The target is a pyridoxal-phosphate dependent enzyme from an unclassified Spiroplasma, possibly just one domain of it.

Target sequence: MSKEQQAKGLIAASAGNHAQEVALAASSLNLVSKIVMPVTAPLAKIAATKEFGGAKCTLKLCGNMFDDAMSEALRLEKEEGLTLVHPYDDNFVIAGQGTIGLYIYEQMNAMGKEIDYCLVPIGGGGLLSGISIYLKSKNPNIKFIGIEAQNVDSYNQALKQGKPFKIQGKSSIADGIAVKQTGELTFNILKKNVDKVVTVSEEEIAQAMLFY

Starting minibinder: MGPLRPRNVEVTMKGRRILAVLLTRDPDLTDEEARRYFSPIPDDDEDPIRNLAIVILSITALYQ

The two are predicted to dock like this:
């Protein structure tokens, strides 16, 4: 980042670990940060992000879902000249997720075991993208199955349209993966590497949670 | 409370070795405890992928 970009600060849309990491990193570098979250973000996550970000962090609540917060972050990026740190649709983030695949491969190899199927939740697609790239490079026979909440199955709908777009999803109990639009990079990776997508209804999630 | 981290749980169904990736925040949840959430699915289940997917999302929702 240029000195001018650094002086203007960082922006991210996230109500989870990504938000906290961006806020802490900005604080550690003495940079301004702005974090946009949905209005439905849990109070504990809001408080933790403010604590990690300190005095130079501004938190804004906007919209009901992650994609609404992301749209506002993109608007503020343009309007205020902030530098967006994307949680999943970024080559560096995807490469970092690939290290999970390395860890999995080394565990399995140490036990002399082969994996037939790998099942991964899809939010924005970064985790499955990174895991699939790495594991396919080591064993091309692994079948990758993506899992989405049916109410917000943005990747499944992107496949039908042939490209990512913002869907009109509904609320989901699995709100941590309730992403209304798959990323451009992640979509292309998933399209190539993922063998099947399974959608799970809110009723199925709720019923299973009651069993626990 | 720790950061949200992926966890790997290995399950065998119909002789197939399946890796389930979960997102959890609870540092006290052991791999053995996580694996127990899959135990109600019988080994010879007729649609194991769908039932595994249900469990995976339910655990993710529970511990996100």
């Amino acid at each position: 980042m240029s000195k001018e970009q650094q002086a203007k600060g960082l922006i991210a849309a996230s109500a989870g670990n990504h938000a906290q990491e961006v806020a802490l990193a900005a604080s550690s570098l003495n940079l301004v940060s702005k974090i946009v979250m949905p209005v439905t973000a849990p109070l504990a996550k809001i408080a933790a992000t403010k604590e990690f970000g300190g005095a130079k962090c501004t938190l804004k609540l906007c919209g009901n879902m992650f994609d609404d917060a992301m749209s506002e972050a993109l608007r503020l990026e343009k309007e205020e000249g902030l530098t967006l740190v994307h949680p999943y649709d970024d080559n560096f983030v995807i490469a970092g997720q690939g290290t999970i695949g390395l860890y999995i491969y080394e565990q399995m190899n140490a036990m002399g075991k082969e994996i037939d199927y790998c099942l991964v939740p899809i939010g924005g697609g970064g985790l499955l993208s990174g895991i699939s790239i790495y594991l396919k490079s080591k064993n091309p026979n692994i079948k990758f199955i993506g899992i989405e909440a049916q109410n917000v199955d943005s990747y499944n709908q992107a496949l039908k349209q042939g490209k990512p777009f913002k869907i009109q999803g509904k609320s989901s109990i699995a709100d941590g993966i309730a992403v209304k639009q798959t990323g451009e990079l992640t979509f292309n990776i998933l399209k190539k590497n993922v063998d099947k997508v399974v959608t799970v209804s809110e009723e199925e999630i709720a019923q299973a949670m009651l069993f626990y | 409370m720790g950061p949200l981290r992926p966890r790997n749980v290995e399950v065998t169904m119909k002789g197939r070795r399946i890796l389930a990736v979960l997102l959890t925040r609870d540092p006290d949840l052991t791999d053995e405890e996580a694996r127990r959430y899959f135990s109600p699915i019988p080994d010879d289940d007729e649609d194991p992928i769908r039932n595994l997917a249900i469990v995976i999302l339910s655990i993710t929702a529970l511990y996100q």

All structures and binding effects here were predicted by computer, not measured.

Trial 1 changed the binder's arginine 50 to leucine and isoleucine 56 to glutamate. Predicted engagement of the target waned. Arg50 had formed a salt bridge with target Glu204 and a hydrogen bond to the Thr199 backbone, neither of which leucine can supply. Glu56 lost target Leu119 and put a charge against nonpolar Pro121 and Ile147. Either change could have been responsible, and neither was kept.

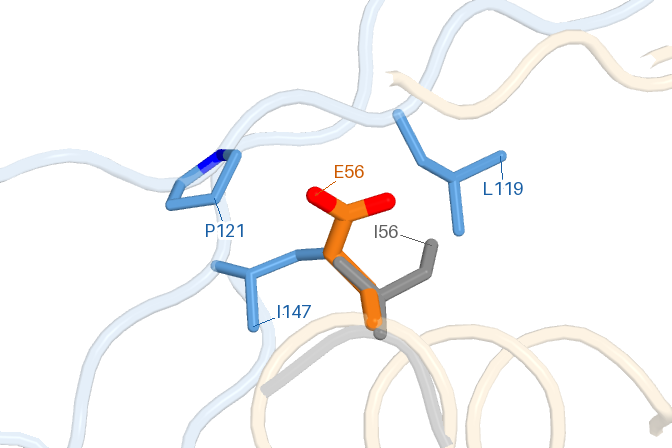
Isoleucine 56 to glutamate beside target Leu119, Pro121 and Ile147, with the old side chain gray, the new one orange and target residues blue. The close-ups each come from a single predicted structure, whose polar contacts are dashed; the text counts only contacts that most of the models share.

Trial 2 changed threonine 12 to valine and proline 40 to leucine. The complex was predicted to be more stable, making this the best design so far. Position 12 had no steady target contact either way, while position 40 moved from target Phe211 to Tyr212. Leucine may suit that aromatic surface, but the credit could not be divided.

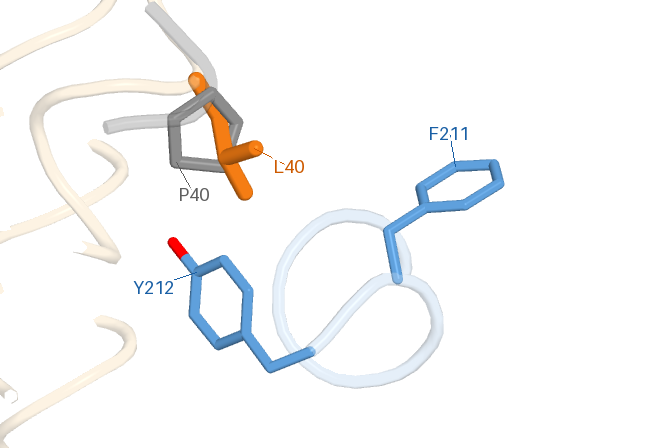
Proline 40 to leucine, with target Phe211 and Tyr212.

Trial 3 changed leucine 23 to isoleucine and glutamine 64 to valine. This binder was expected to bind far less avidly than the best design so far. The pose shifted, taking strand position 23 from target Pro121 and Leu127 to Asp116, Tyr117 and Leu119, which suggested a slipped strand pairing. Val64 also lost glutamine's hydrogen bonds to the target's Ile173 to Gly176 loop. Both changes were dropped.

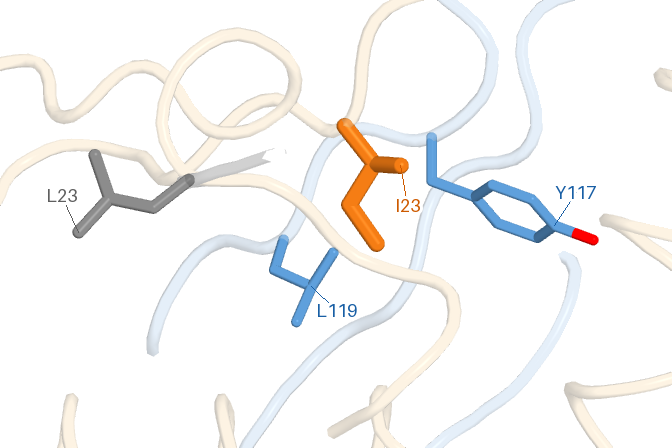
Leucine 23 to isoleucine near target Tyr117 and Leu119, with the old binder laid onto the new pose.

Trial 4 changed leucine 22 to tyrosine. Modelled engagement intensified, and this became the best design so far. Leu22 had no steady contact, and the tyrosine only grazed target Pro121. Binder Val21 gained contact with Pro121, while binder Leu23 lost target Leu127. The benefit may have come from the strand settling differently, though the contacts did not clearly explain it.

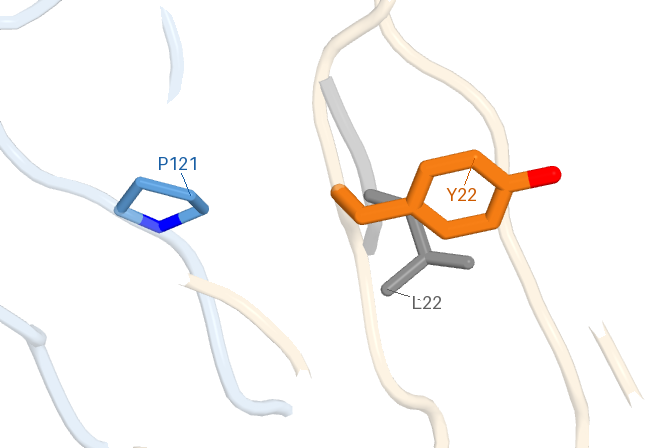
Leucine 22 to tyrosine, with target Pro121.

Trial 5 changed alanine 20 to serine and isoleucine 49 to glutamate. The complex was predicted to be about as stable as before, so neither was adopted. Position 20 still just brushed target Leu119. Glu49 kept target Ile145 and traded packing against Tyr117 and Leu119 for a salt bridge with Lys196, which perhaps offset the loss.

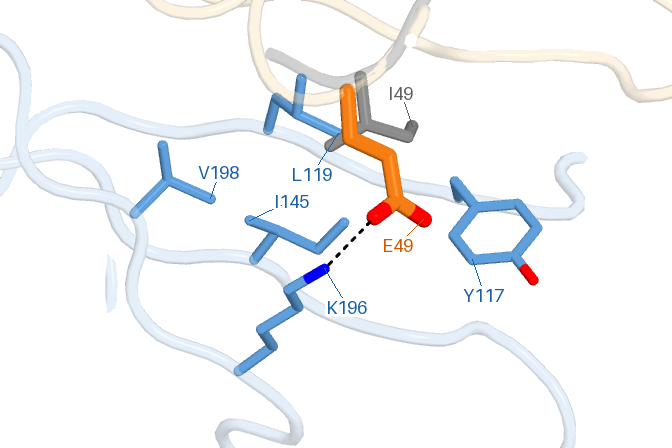
Isoleucine 49 to glutamate among target Tyr117, Leu119, Ile145, Lys196 and Val198.

Trial 6 changed threonine 60 to isoleucine. The variant was expected to bind much less avidly and was discarded. Thr60 had made no steady contact. Isoleucine reached target Pro121, but the pose shifted, pulling binder Leu4 off target Gly176 and binder Pro6 off target Ile100 and Leu127. The extra bulk may not have fitted the original arrangement.

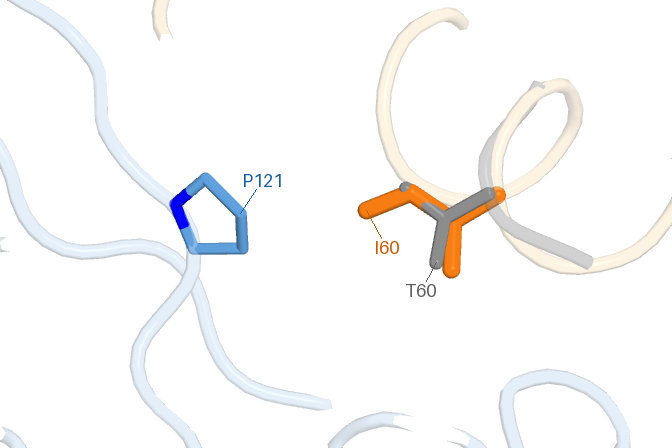
Threonine 60 to isoleucine, with target Pro121.

Trial 7 changed leucine 62 to arginine. Predicted engagement fell sharply, so leucine stayed. It had packed against target Met209 and Tyr212. Arginine kept Tyr212 but replaced the Met209 packing with a hydrogen bond to its backbone, probably a poor trade on such a hydrophobic patch.

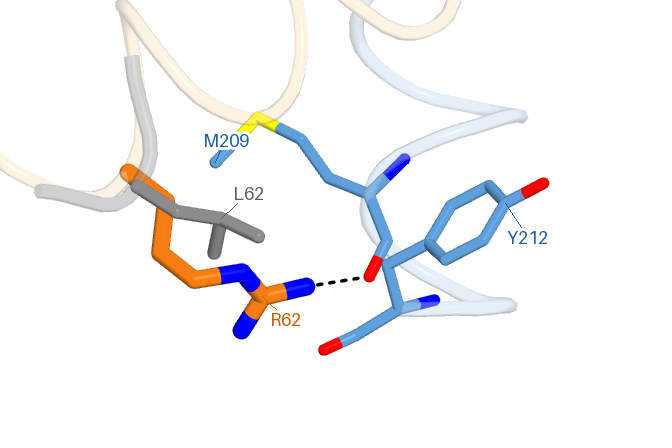
Leucine 62 to arginine, with target Met209 and Tyr212.

Trial 8 changed glutamine 64 to asparagine. Computed stability was about the same, and the change was not kept. The shorter amide retained a hydrogen bond to target Asp175 but lost the Ala174 packing and the bonds to the backbone of Ile173, Asp175 and Gly176. That fuller network was apparently dispensable.

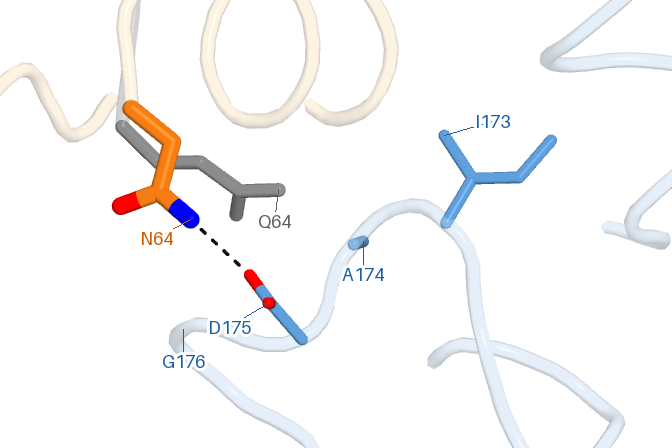
Glutamine 64 to asparagine beside target Ile173, Ala174, Asp175 and Gly176.

Trial 9 changed tyrosine 37 to tryptophan and glutamine 64 to glutamate. This binder was expected to bind about as avidly as the best design so far, which stayed in place. The larger ring kept target Tyr212 and added Met209. Glu64 still bonded to the target's Gly176 backbone but sat near the like charge of Asp175. The effects may have been small or may have cancelled.

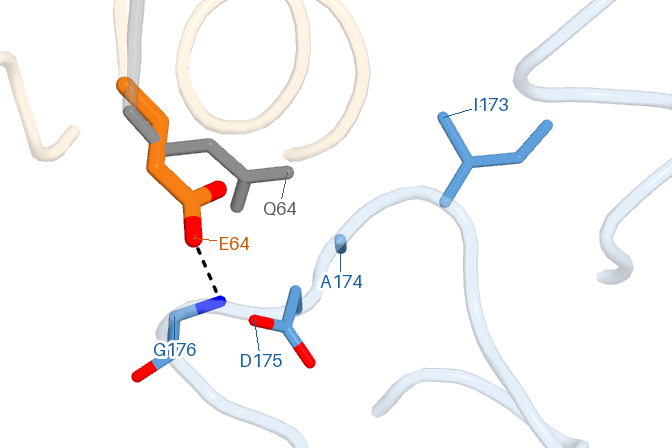
Glutamine 64 to glutamate beside target Ile173, Ala174, Asp175 and Gly176.

Trial 10 changed proline 3 to aspartate. Modelled engagement dropped steeply, and proline was retained. Pro3 had rested against target Asn17, whereas aspartate found no steady partner. The pose shifted, and binder Leu4 and Pro6 lost their contacts as in trial 6. Proline's rigidity may have helped hold the N-terminal segment in place.

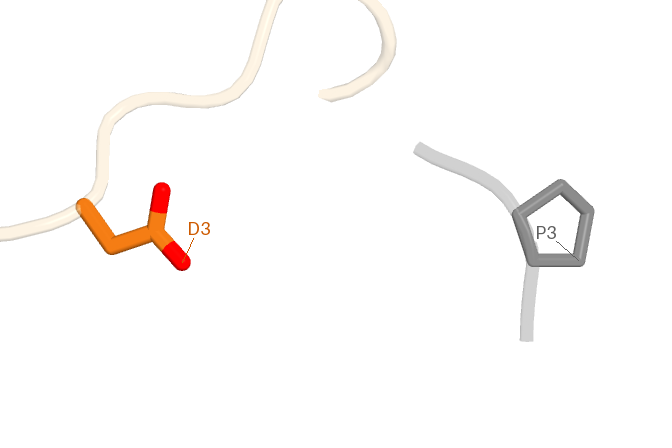
Proline 3 to aspartate, with the old binder laid onto the new pose and no target residue close enough to draw.

Trial 11 changed leucine 40 to serine and arginine 50 to lysine. The complex was predicted to be less stable, and both were dropped. Ser40 hydrogen-bonded to target Tyr212 instead of packing against it. Lys50 preserved the links to target Glu204 and Thr199 and added Val198. That made position 40 the likelier cause, although the pose also shifted and neither change was tested alone.

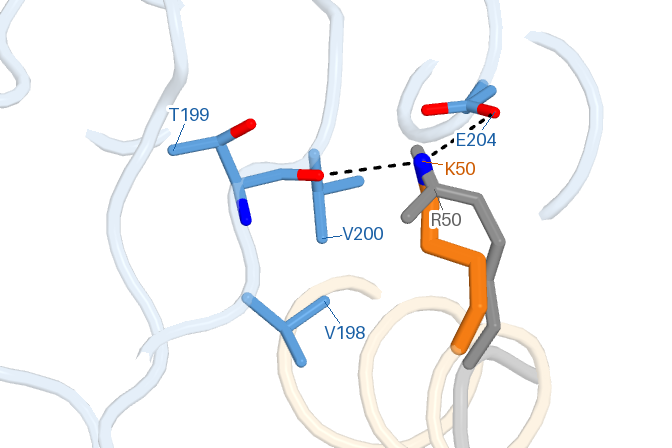
Arginine 50 to lysine, with target Val198, Thr199, Val200 and Glu204.

Trial 12 changed isoleucine 54 to arginine. The variant was expected to bind far less avidly and was set aside. Ile54 had packed against target Val200 and Glu204. With arginine, the binder could not be placed reliably, so new contacts could not be read. Despite the nearby glutamate, a long charged side chain probably suited this spot poorly.

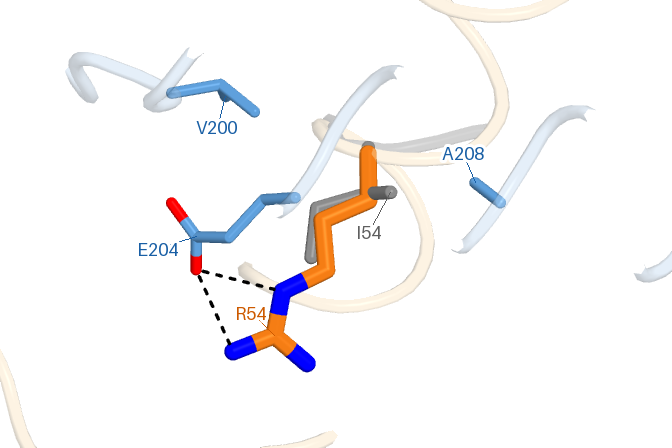
Isoleucine 54 to arginine, with target Val200, Glu204 and Ala208.

Trial 13 changed alanine 53 to valine. Predicted engagement persisted essentially unchanged, so alanine stayed. Valine kept target Ile147 and Val198 and also reached Leu119 and Val200. There seemed to be room for it, but the added contact brought no clear gain.

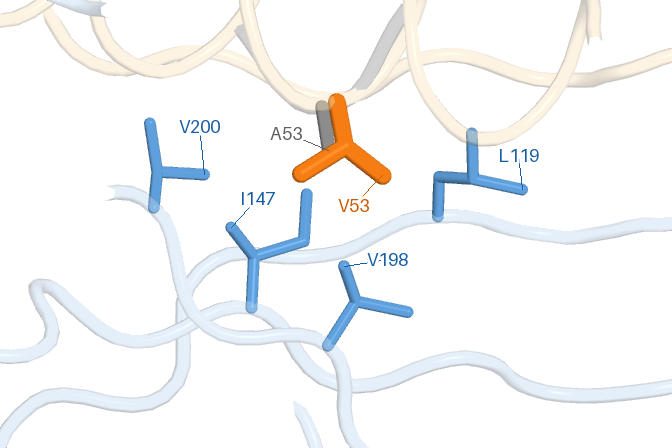
Alanine 53 to valine among target Leu119, Ile147, Val198 and Val200.

Trial 14 changed asparagine 8 to glycine and alanine 20 to proline. The modelled complex was about as stable as before, and neither was carried forward. Gly8 gave up most of the contact with target Ile104, while Pro20, like alanine, only skimmed target Leu119. Both residues often destabilize strands, yet this pair appeared to be tolerated.

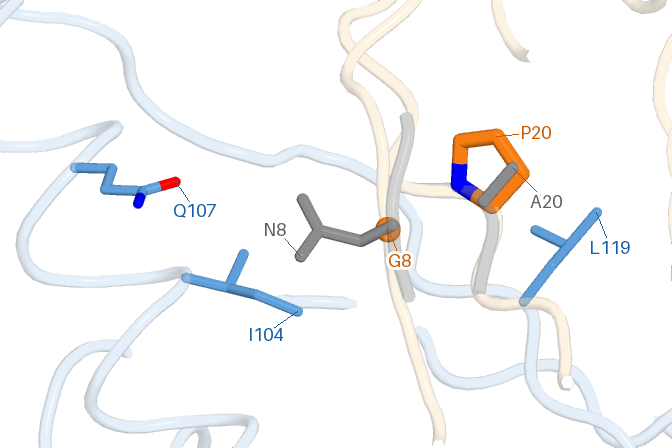
Asparagine 8 to glycine and alanine 20 to proline, with target Ile104, Gln107 and Leu119.

Trial 15 changed methionine 1 to leucine and serine 58 to asparagine. This binder was expected to bind much less avidly and was rejected. Met1 had no steady contact, while Ser58 had sat against target Tyr212. Crowding by the larger asparagine was plausible, but the variant gave no trustworthy pose in which to check.

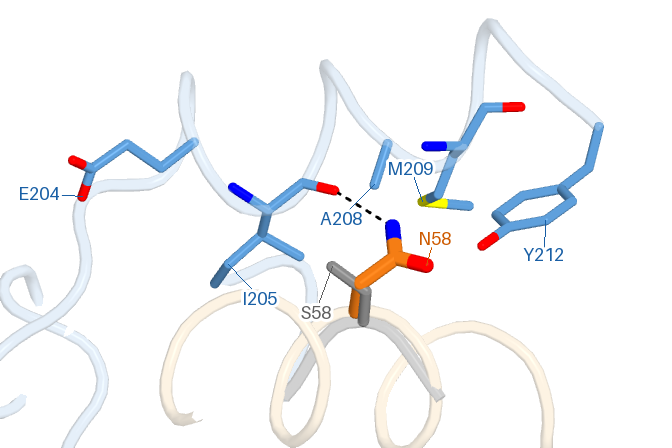
Serine 58 to asparagine, with target Glu204, Ile205, Ala208, Met209 and Tyr212.

Trial 16 changed leucine 57 to alanine and alanine 61 to phenylalanine. Computed engagement waned, so neither was kept. Ala57 held on to target Val200 and Ile205 but no longer reached Ile147, Ala149 or Ile177. Phe61, despite its size, kept only target Ala174 and lost Ile173 and Met209. Bulk added one helical turn away apparently did not fill the gap.

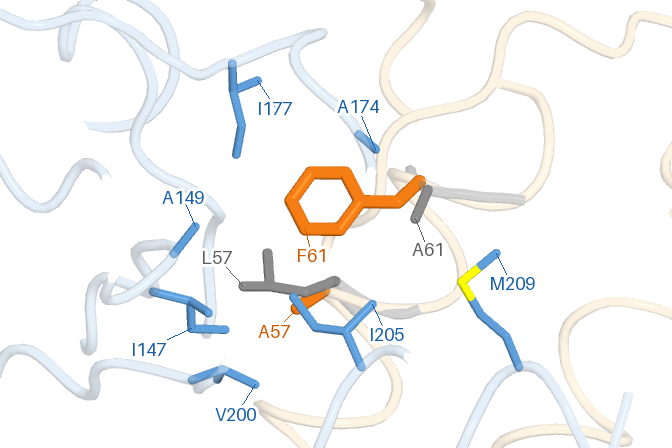
Leucine 57 to alanine and alanine 61 to phenylalanine, with target Ile147, Ala149, Ala174, Ile177, Val200, Ile205 and Met209.

Trial 17 changed leucine 4 to histidine and leucine 57 to methionine. The complex was predicted to be far less stable, and both were dropped. Met57 stayed in much the same pocket, exchanging target Ala149 for Glu148 and Ala174. His4 lost leucine's contact with target Gly176, and the pose shifted, displacing binder Pro6. This resembled trial 10 and pointed toward the N-terminal change, without clearing the methionine.

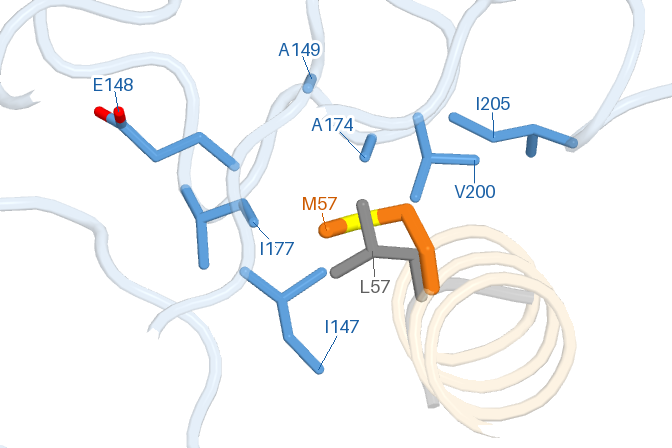
Leucine 57 to methionine among target Ile147, Glu148, Ala149, Ala174, Ile177, Val200 and Ile205.

The best design overall came from trial 4, carrying threonine 12 to valine, leucine 22 to tyrosine and proline 40 to leucine. It was predicted to bind better than the start, with a confidently modelled interface.

Final sequence: MGPLRPRNVEVVMKGRRILAVYLTRDPDLTDEEARRYFSLIPDDDEDPIRNLAIVILSITALYQ

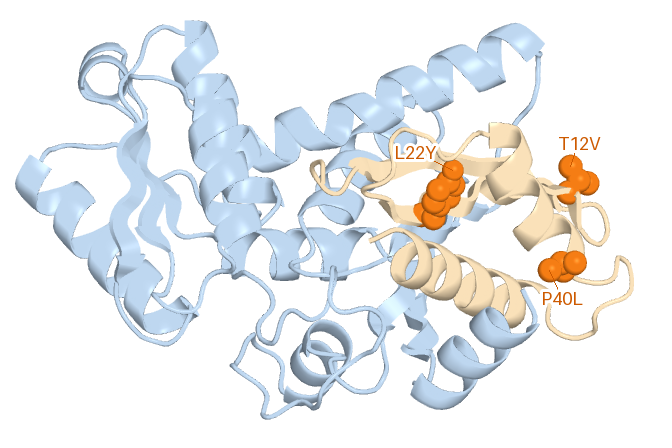
The final complex, with the target pale blue, the binder pale orange and the side chains that differ from the start as orange spheres.

The predictions favored a binder that paired the backbone of strand residues Arg17, Leu19 and Val21 with the target's Asp116 to Leu119 stretch and laid a largely hydrophobic helix alongside. On that helix, the favored residues were Ile54 against target Val200, Ile56 against Leu119 and Pro121, Leu57 in the pocket around Ile147, Ile177 and Ile205, and Leu62 on Met209 and Tyr212. Binder positions 58, 60 and 61 seemed best kept small, and Arg50 supplied a positive partner for target Glu204. Several of these preferences rested on paired changes.

Beyond that helix, the predictions favored tyrosine at binder position 22, probably leucine at 40, and an undisturbed Pro3, Leu4 and Pro6 segment. Positions 8, 20, 37, 49 and 53 tolerated the replacements tried, and 64 tolerated polar ones. They argued against arginine at 54 or 62, aspartate at 3, isoleucine at 60, and added contacts that came at the price of shifting the pose.